A tyrosine on the face of a β-sheet was the landmark of this site, on a carboxypeptidase regulatory-like domain-containing protein from unclassified Ignavibacteriota. The binder was a 77-residue helical miniprotein. All structures and binding effects were computed, not measured.

Target sequence: MEYKMKKITIIALVALMGLMSSYKVSEAQFFGVVLSLTGYVVDSDTKEPIAMRVEAFDNKGNRIYYGRTKSENDGYYFITGLKPGAKYTVKLSDNERYADKEEKISMPEVKEYEEIKRDFLVEDKVETAHPGK

Starting binder: DEAVLKLFERILERLAIQADAAEDLPDKEEQKAALQSLYNRARRLYKRLEKRGNKEYQPLFDEFEAFIRAKWEAVDQ

Co-folded model of the target and the binder:
């Protein structure tokens, strides 16, 4: 796979130079500020990773992200290109065992690229219907 | 600018992981929508970086675009 070979080579070069870099990218190095929202979709009780559809919408209702998590990827999601100070709605769906979830997320007003960590805890329909049984 | 190049490469790698996960979406139309979404996110970042005048970002974006296009074509197979 040509992409994988080139990607690995570039990553190795950047990793070597990253030893000399700081923990963050300054505004001067990344003109214009964008943010990322990332984390894991997990069972609210057991913390097991859960596969769900993930959608994100801006404040005008436009879908700006459409994807899915996988259990073998720890329930990982990653949404980039978000605006500082903006509000987004994240919807989780398409799992027969877990209740759908919708959360409104307000991005901070910051001047540098930042990854905002947010785990989504989803509720097992069976556990909710029969607690303790 | 090496830090910015590293950051862009890392972001594209994460989008590629999401592109692989898109295969689990229920139907081909949804899989294509996810791939388009990931491409649009990457292009949005690339356009911001393009203003810096550094040509090193272009090969990374071109590789990602080719990767997404191959995934898109595979959905129709």
């Amino acid at each position: 796979m040509e992409y994988k070979m080139k990607k690995i080579t570039i990553i190795a070069l950047v990793a070597l130079m990253g030893l000399m870099s700081s923990y963050k990218v300054s505004e001067a190095q990344f003109f214009g500020v964008v943010l990322s929202l990332t984390g894991y979709v997990v069972d609210s009780d057991t913390k097991e990773p859960i596969a769900m559809r993930v959608e994100a919408f801006d404040n005008k209702g436009n879908r700006i992200y459409y994807g899915r998590t996988k259990s073998e990827n720890d329930g990982y999601y990653f949404i980039t290109g978000l605006k500082p100070g903006a509000k987004y709605t994240v919807k989780l769906s398409d799992n027969e065992r877990y209740a759908d979830k919708e959360e409104k997320i307000s991005m901070p007003e910051v001047k540098e690229y930042e990854e905002i960590k947010r785990d989504f805890l989803v509720e097992d329909k069976v556990e909710t219907a029969h607690p303790g049984k | 600018d090496e830090a910015v190049l590293k950051l862009f490469e890392r972001i594209l790698e994460r989008l590629a992981i999401q592109a692989d996960a898109a295969e689990d979406l229920p139907d081909k139309e949804e899989q294509k929508a996810a791939l388009q979404s990931l491409y649009n996110r990457a292009r949005r970042l690339y356009k911001r970086l393009e203003k810096r005048g550094n040509k090193e970002y272009q090969p990374l974006f071109d590789e990602f675009e080719a990767f997404i296009r191959a995934k898109w074509e595979a959905v129709d197979q």

The binder's second helix lay against that tyrosine, target Tyr66, while its first crossed target Phe78 and Thr80. Each mutant was built from, and compared with, the incumbent, the best design so far.

## Mutant 1: E13D, A34L

E13D with A34L scored far below the starting design, and no reliable pose emerged. Binder Glu13 had no stable contact, whereas Ala34 rested against target Tyr66. Leucine may have been too bulky there, although neither mutation was tried alone.

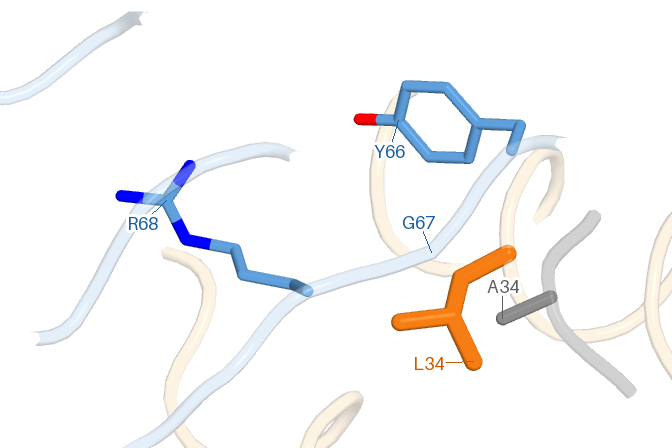
A34L beside target Tyr66, Gly67 and Arg68, with the old side chain gray, the new one orange and target residues blue. These views use one predicted model apiece and draw its polar contacts as dashes; the text counts only contacts that most of the models share.

## Mutant 2: L25Y

L25Y was predicted to boost binding greatly and became the incumbent. The binder's loop leucine had touched target Tyr66 and Arg68. Tyrosine kept both, added Gly67 and hydrogen-bonded to the Arg68 backbone, suggesting that a flat ring with a polar tip suited this surface. The pose shifted: binder Gln18 bonded to the target's Phe78 backbone, Pro26 and Glu30 engaged target Arg68, and Ala34 eased away from Tyr66.

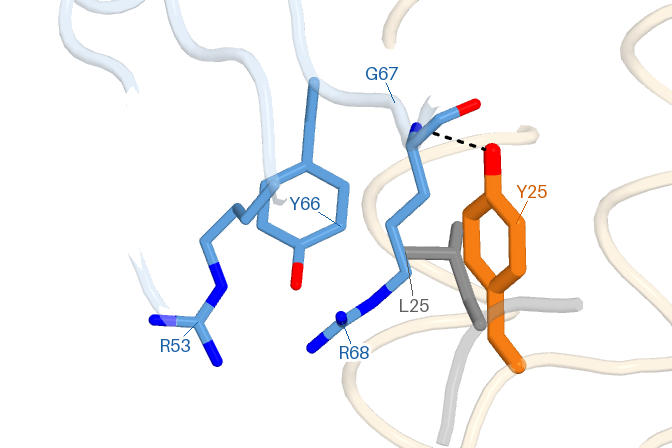
L25Y with target Arg53, Tyr66, Gly67 and Arg68.

## Mutant 3: K6Y, A34F

With K6Y and A34F, the modelled interaction became far weaker. Binder Lys6 had lacked a lasting contact, and Ala34 only grazed target Tyr66. No convincing pose remained, perhaps because phenylalanine could not fit so close to the sheet.

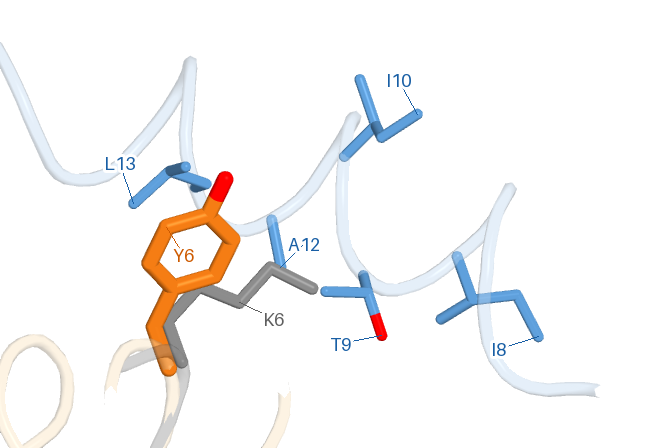
K6Y, overlaid on the earlier pose, near target Ile8, Thr9, Ile10, Ala12 and Leu13.

## Mutant 4: I11W

I11W alone scored far below the incumbent. Binder Ile11 had nestled among target Phe31, Phe78, Thr80 and Tyr113. Tryptophan yielded no dependable pose, probably because its indole overfilled that space.

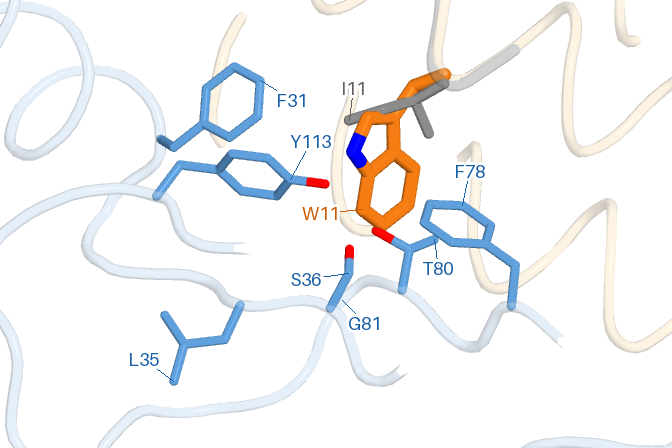
I11W, overlaid on the earlier pose, among target Phe31, Phe78, Thr80 and Tyr113.

## Mutant 5: K6N, A34H

K6N plus A34H was predicted to diminish binding sharply, leaving the pose uncertain. Binder Lys6 had no regular partner to lose. Leucine, phenylalanine and histidine at binder position 34 had now all accompanied steep losses, implying little room beside target Tyr66, though each came with another mutation.

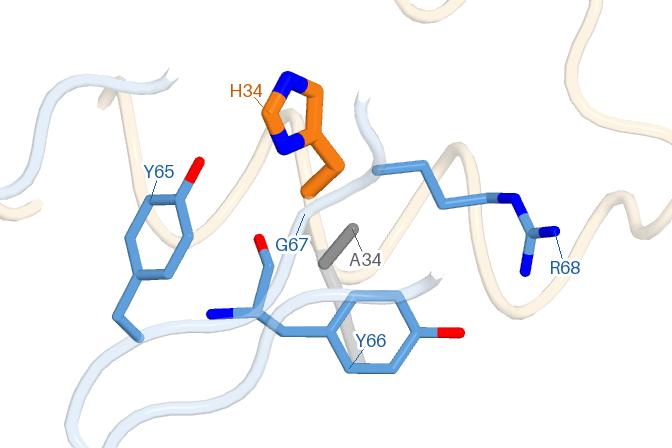
A34H beside target Tyr65, Tyr66, Gly67 and Arg68.

## Mutant 6: E30F, R41I

The modelled interaction weakened drastically with E30F and R41I, and no trustworthy pose was found. Binder Glu30 had formed salt bridges with target Arg53 and Arg68 and a hydrogen bond with Tyr66. Binder Arg41 had bonded to the backbone of target Ile64 and Gly81. Neither hydrophobic replacement could supply such bonds.

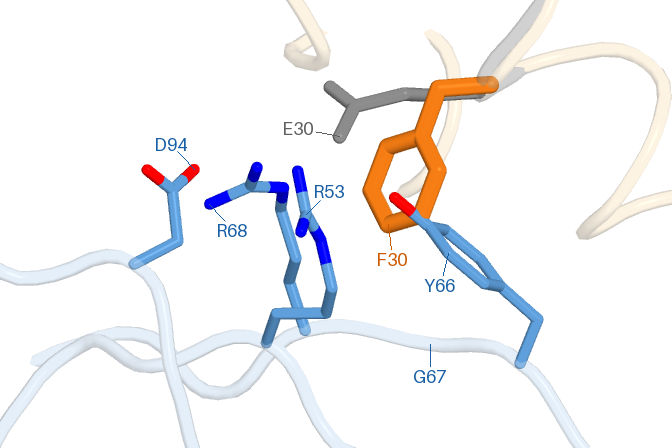
E30F, overlaid on the earlier pose, with target Arg53, Tyr66, Arg68 and Asp94.

## Mutant 7: R14H, R41F

Combining R14H and R41F gave a mutant that scored far below the incumbent, without a credible pose. Binder Arg14 had lain across target Phe78, hydrogen-bonding to Tyr76 and pairing with Glu115. Shorter, mostly neutral histidine probably could not do the same, and phenylalanine could not replace Arg41's backbone bonds.

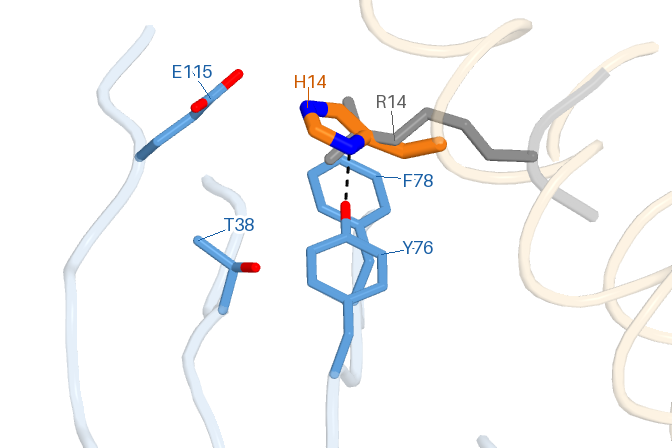
R14H with target Thr38, Tyr76, Phe78 and Glu115.

## Mutant 8: R14Y, Y25S

A steep fall in predicted binding followed R14Y and Y25S, and the pose was unresolved. Tyrosine offered no positive charge to target Glu115, while serine lacked the ring that had covered target Tyr66 through Arg68. Either loss might have sufficed.

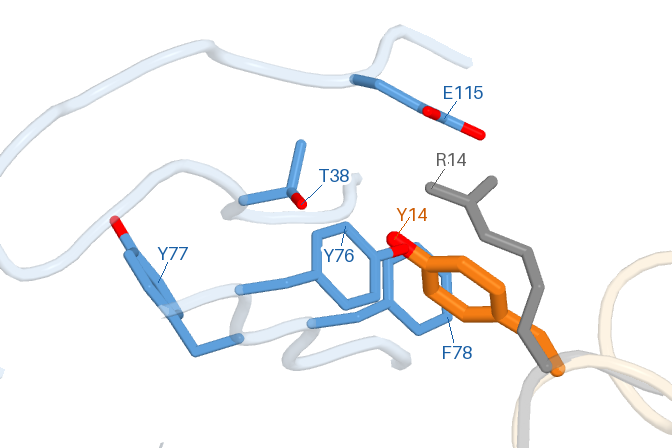
R14Y, overlaid on the earlier pose, with target Tyr76, Phe78 and Glu115.

## Mutant 9: V4A, L15M

V4A and L15M made the modelled interaction much weaker. In a shifted pose, binder position 4 lost target Phe30, and Met15 retained target Thr80 but not Phe78. Branched leucine may have fitted the aromatic ring better, but the two losses could not be separated.

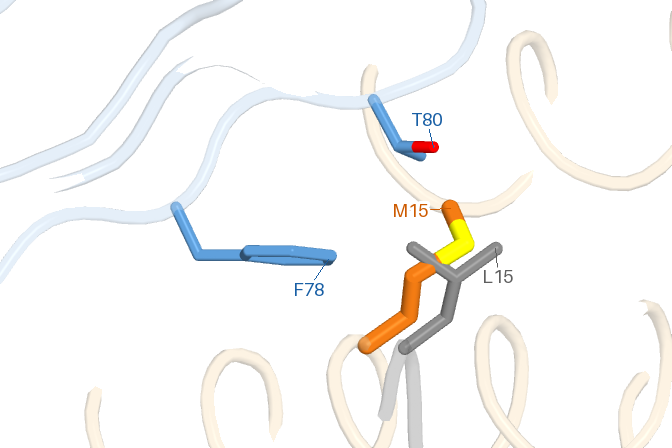
L15M with target Phe78 and Thr80.

## Mutant 10: R44I, K47D

R44I with K47D scored above the incumbent and replaced it. Neither original binder residue had a persistent contact. After a shift in pose, Ile44 settled against target Gly81, where the absence of a side chain plausibly let a hydrophobic group approach the backbone. Asp47 made no stable contact, but an indirect contribution remained possible.

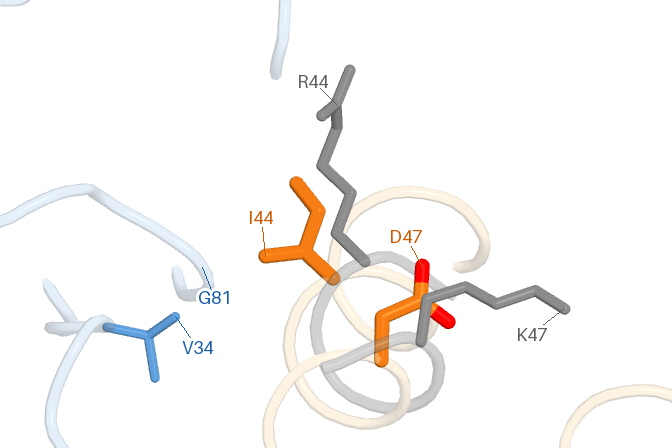
R44I and K47D with target Val34 and Gly81.

## Mutant 11: L7A, L45N

Predicted binding was essentially unchanged by L7A and L45N, so the incumbent stayed. Binder position 7 lost target Tyr113, and position 45 traded nonpolar contact with target Val34 and Thr80 for a hydrogen bond to Thr80. The shifted binder also met target Leu19, Met20 and Tyr23 while leaving Phe31 at Val4, so gains and losses may have cancelled.

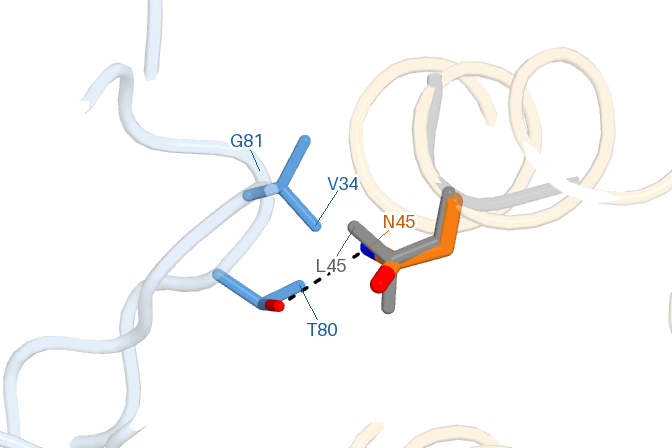
L45N near target Val34, Thr80 and Gly81, with the old binder overlaid on the new pose.

## Mutant 12: A21S, Y25L

A21S together with Y25L scored far below the incumbent. Binder Ser21 gained a hydrogen bond to target Asn73 and closer contact with Lys70, but Leu25 gave up target Gly67 and the Arg68 backbone bond. As the pose moved, binder Arg14 and Gln18 lost their bonds to target Tyr76 and Phe78. Since this reversed L25Y, the missing tyrosine was the likelier cause.

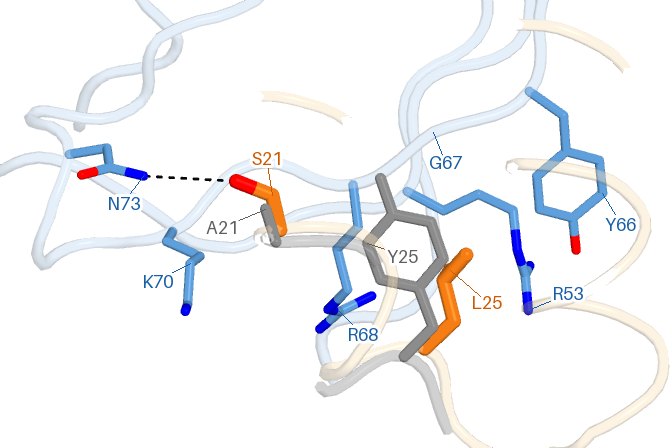
Y25L and A21S near target Tyr66, Arg68, Lys70 and Asn73, with the old binder overlaid on the new pose.

## Mutant 13: E30W, L45H

The pair E30W and L45H was predicted to diminish binding severely. The binder moved, leaving Trp30 against target Ile64 instead of Arg53, Tyr66 and Arg68, and His45 without a steady partner. Binder Tyr25 also left Tyr66. Both aromatic replacements of Glu30 had thus fared poorly, consistent with a need for negative charge, though neither was isolated.

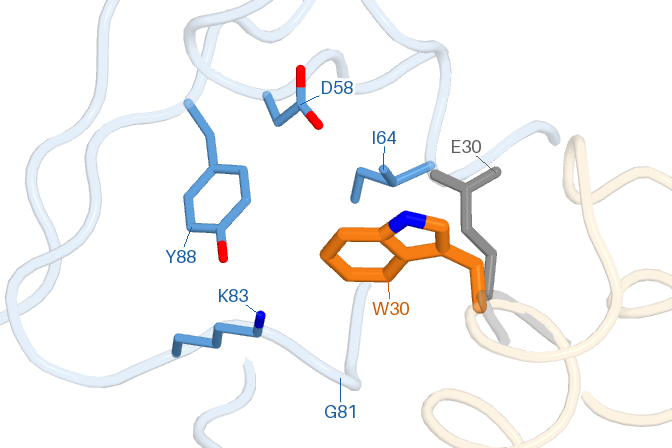
E30W near target Ile64, Gly81 and Lys83, with the old binder overlaid on the new pose.

## Mutant 14: L45N, R48V

The modelled interaction grew stronger with L45N and R48V, making this the incumbent. In an adjusted pose, binder Asn45 again hydrogen-bonded to target Thr80. Val48 kept arginine's contacts with target Val33 and Val34 and added Gly32. A compact hydrophobic group seemed to suit this nonpolar loop, but the credit belonged to the pair.

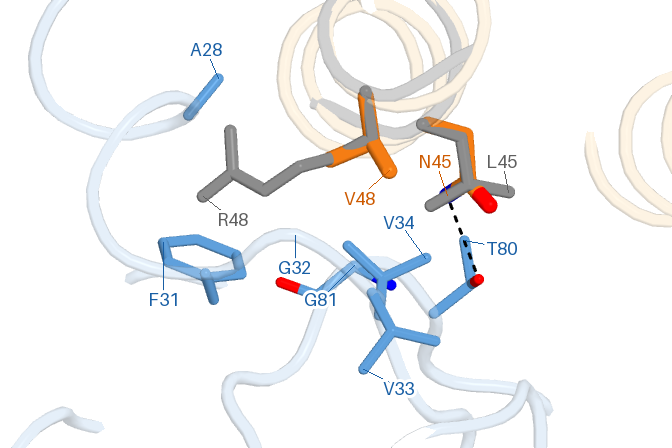
R48V and L45N near target Gly32, Val33, Val34 and Thr80, with the old binder overlaid on the new pose.

## Mutant 15: R41Q

R41Q scored level with the incumbent and was not kept. Binder Arg41's bonds to the backbone of target Ile64 and Gly81 gave way to a glutamine bond with the Thr80 backbone. Hydrogen bonding apparently mattered more here than charge.

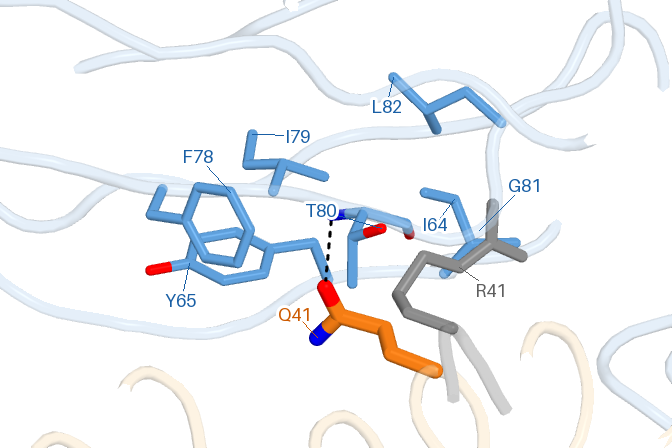
R41Q with target Ile64, Thr80 and Gly81.

## Mutant 16: F8Y, Q18N

F8Y with Q18N was predicted to diminish binding. Binder position 8 had no stable contact before or after. Gln18 had hydrogen-bonded to target Tyr65 and the Phe78 backbone, whereas asparagine, a methylene shorter, merely brushed them. The shifted pose added a bond from binder Arg52 to the target's Gly32 backbone, evidently too little compensation.

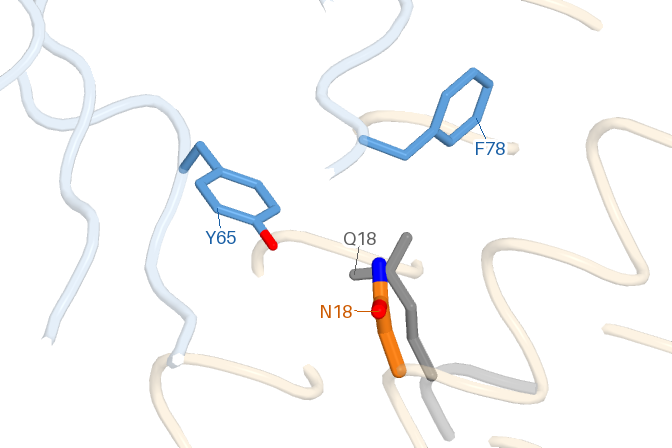
Q18N with target Tyr65 and Phe78.

## Mutant 17: L38F

L38F left the modelled interaction about as strong as before and was set aside. Phenylalanine leaned on target Tyr65, which leucine had scarcely reached, and binder Ala34 regained Tyr66. However, binder Val48 lost target Val34, possibly offsetting those gains.

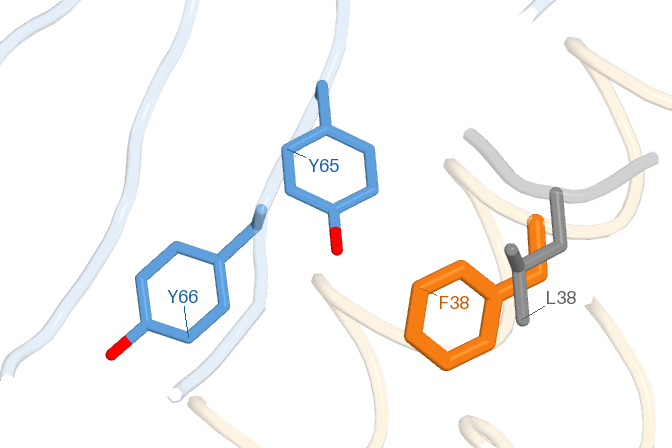
L38F with target Tyr65 and Tyr66.

## The final design and the site's preferences

Mutant 14 was the best overall. Carrying L25Y, R44I, L45N, K47D and R48V, it scored far above the start and had a confidently predicted interface.

Final binder: DEAVLKLFERILERLAIQADAAEDYPDKEEQKAALQSLYNRARINYDVLEKRGNKEYQPLFDEFEAFIRAKWEAVDQ

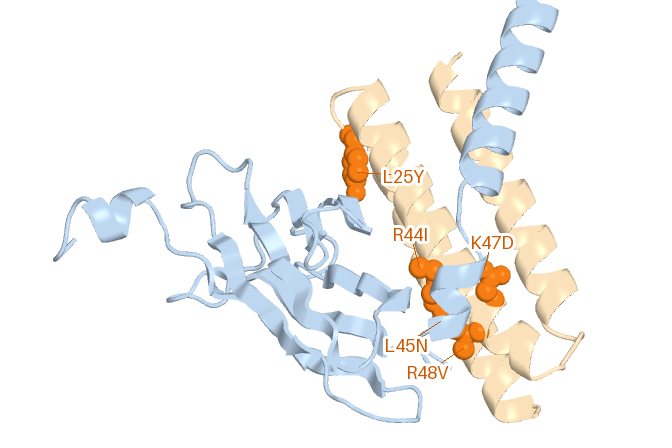
The final complex, with the target pale blue, the binder pale orange and side chains that differ from the start as orange spheres.

Around target Tyr66 and Arg68, the predictions favored tyrosine at binder position 25, the only isolated improvement, with glutamate at 30 and small alanine at 34. Across target Phe78, they favored aliphatic Ile11 and Leu15, Arg14 to pair with target Glu115, and Gln18 for its hydrogen-bonding reach. Position 41 accepted arginine or glutamine, both able to bond to the target backbone. Near target Gly81 and the Gly32 to Val34 loop, compact hydrophobic residues at binder positions 44 and 48 were favored, with Asn45 bonding to target Thr80.

The predictions argued against extra bulk at binder positions 11 and 34, aromatic residues at 14, 30 or 41, and shorter side chains at 18 or 25. Except for positions 11 and 25, those warnings rested on paired mutations and were less certain.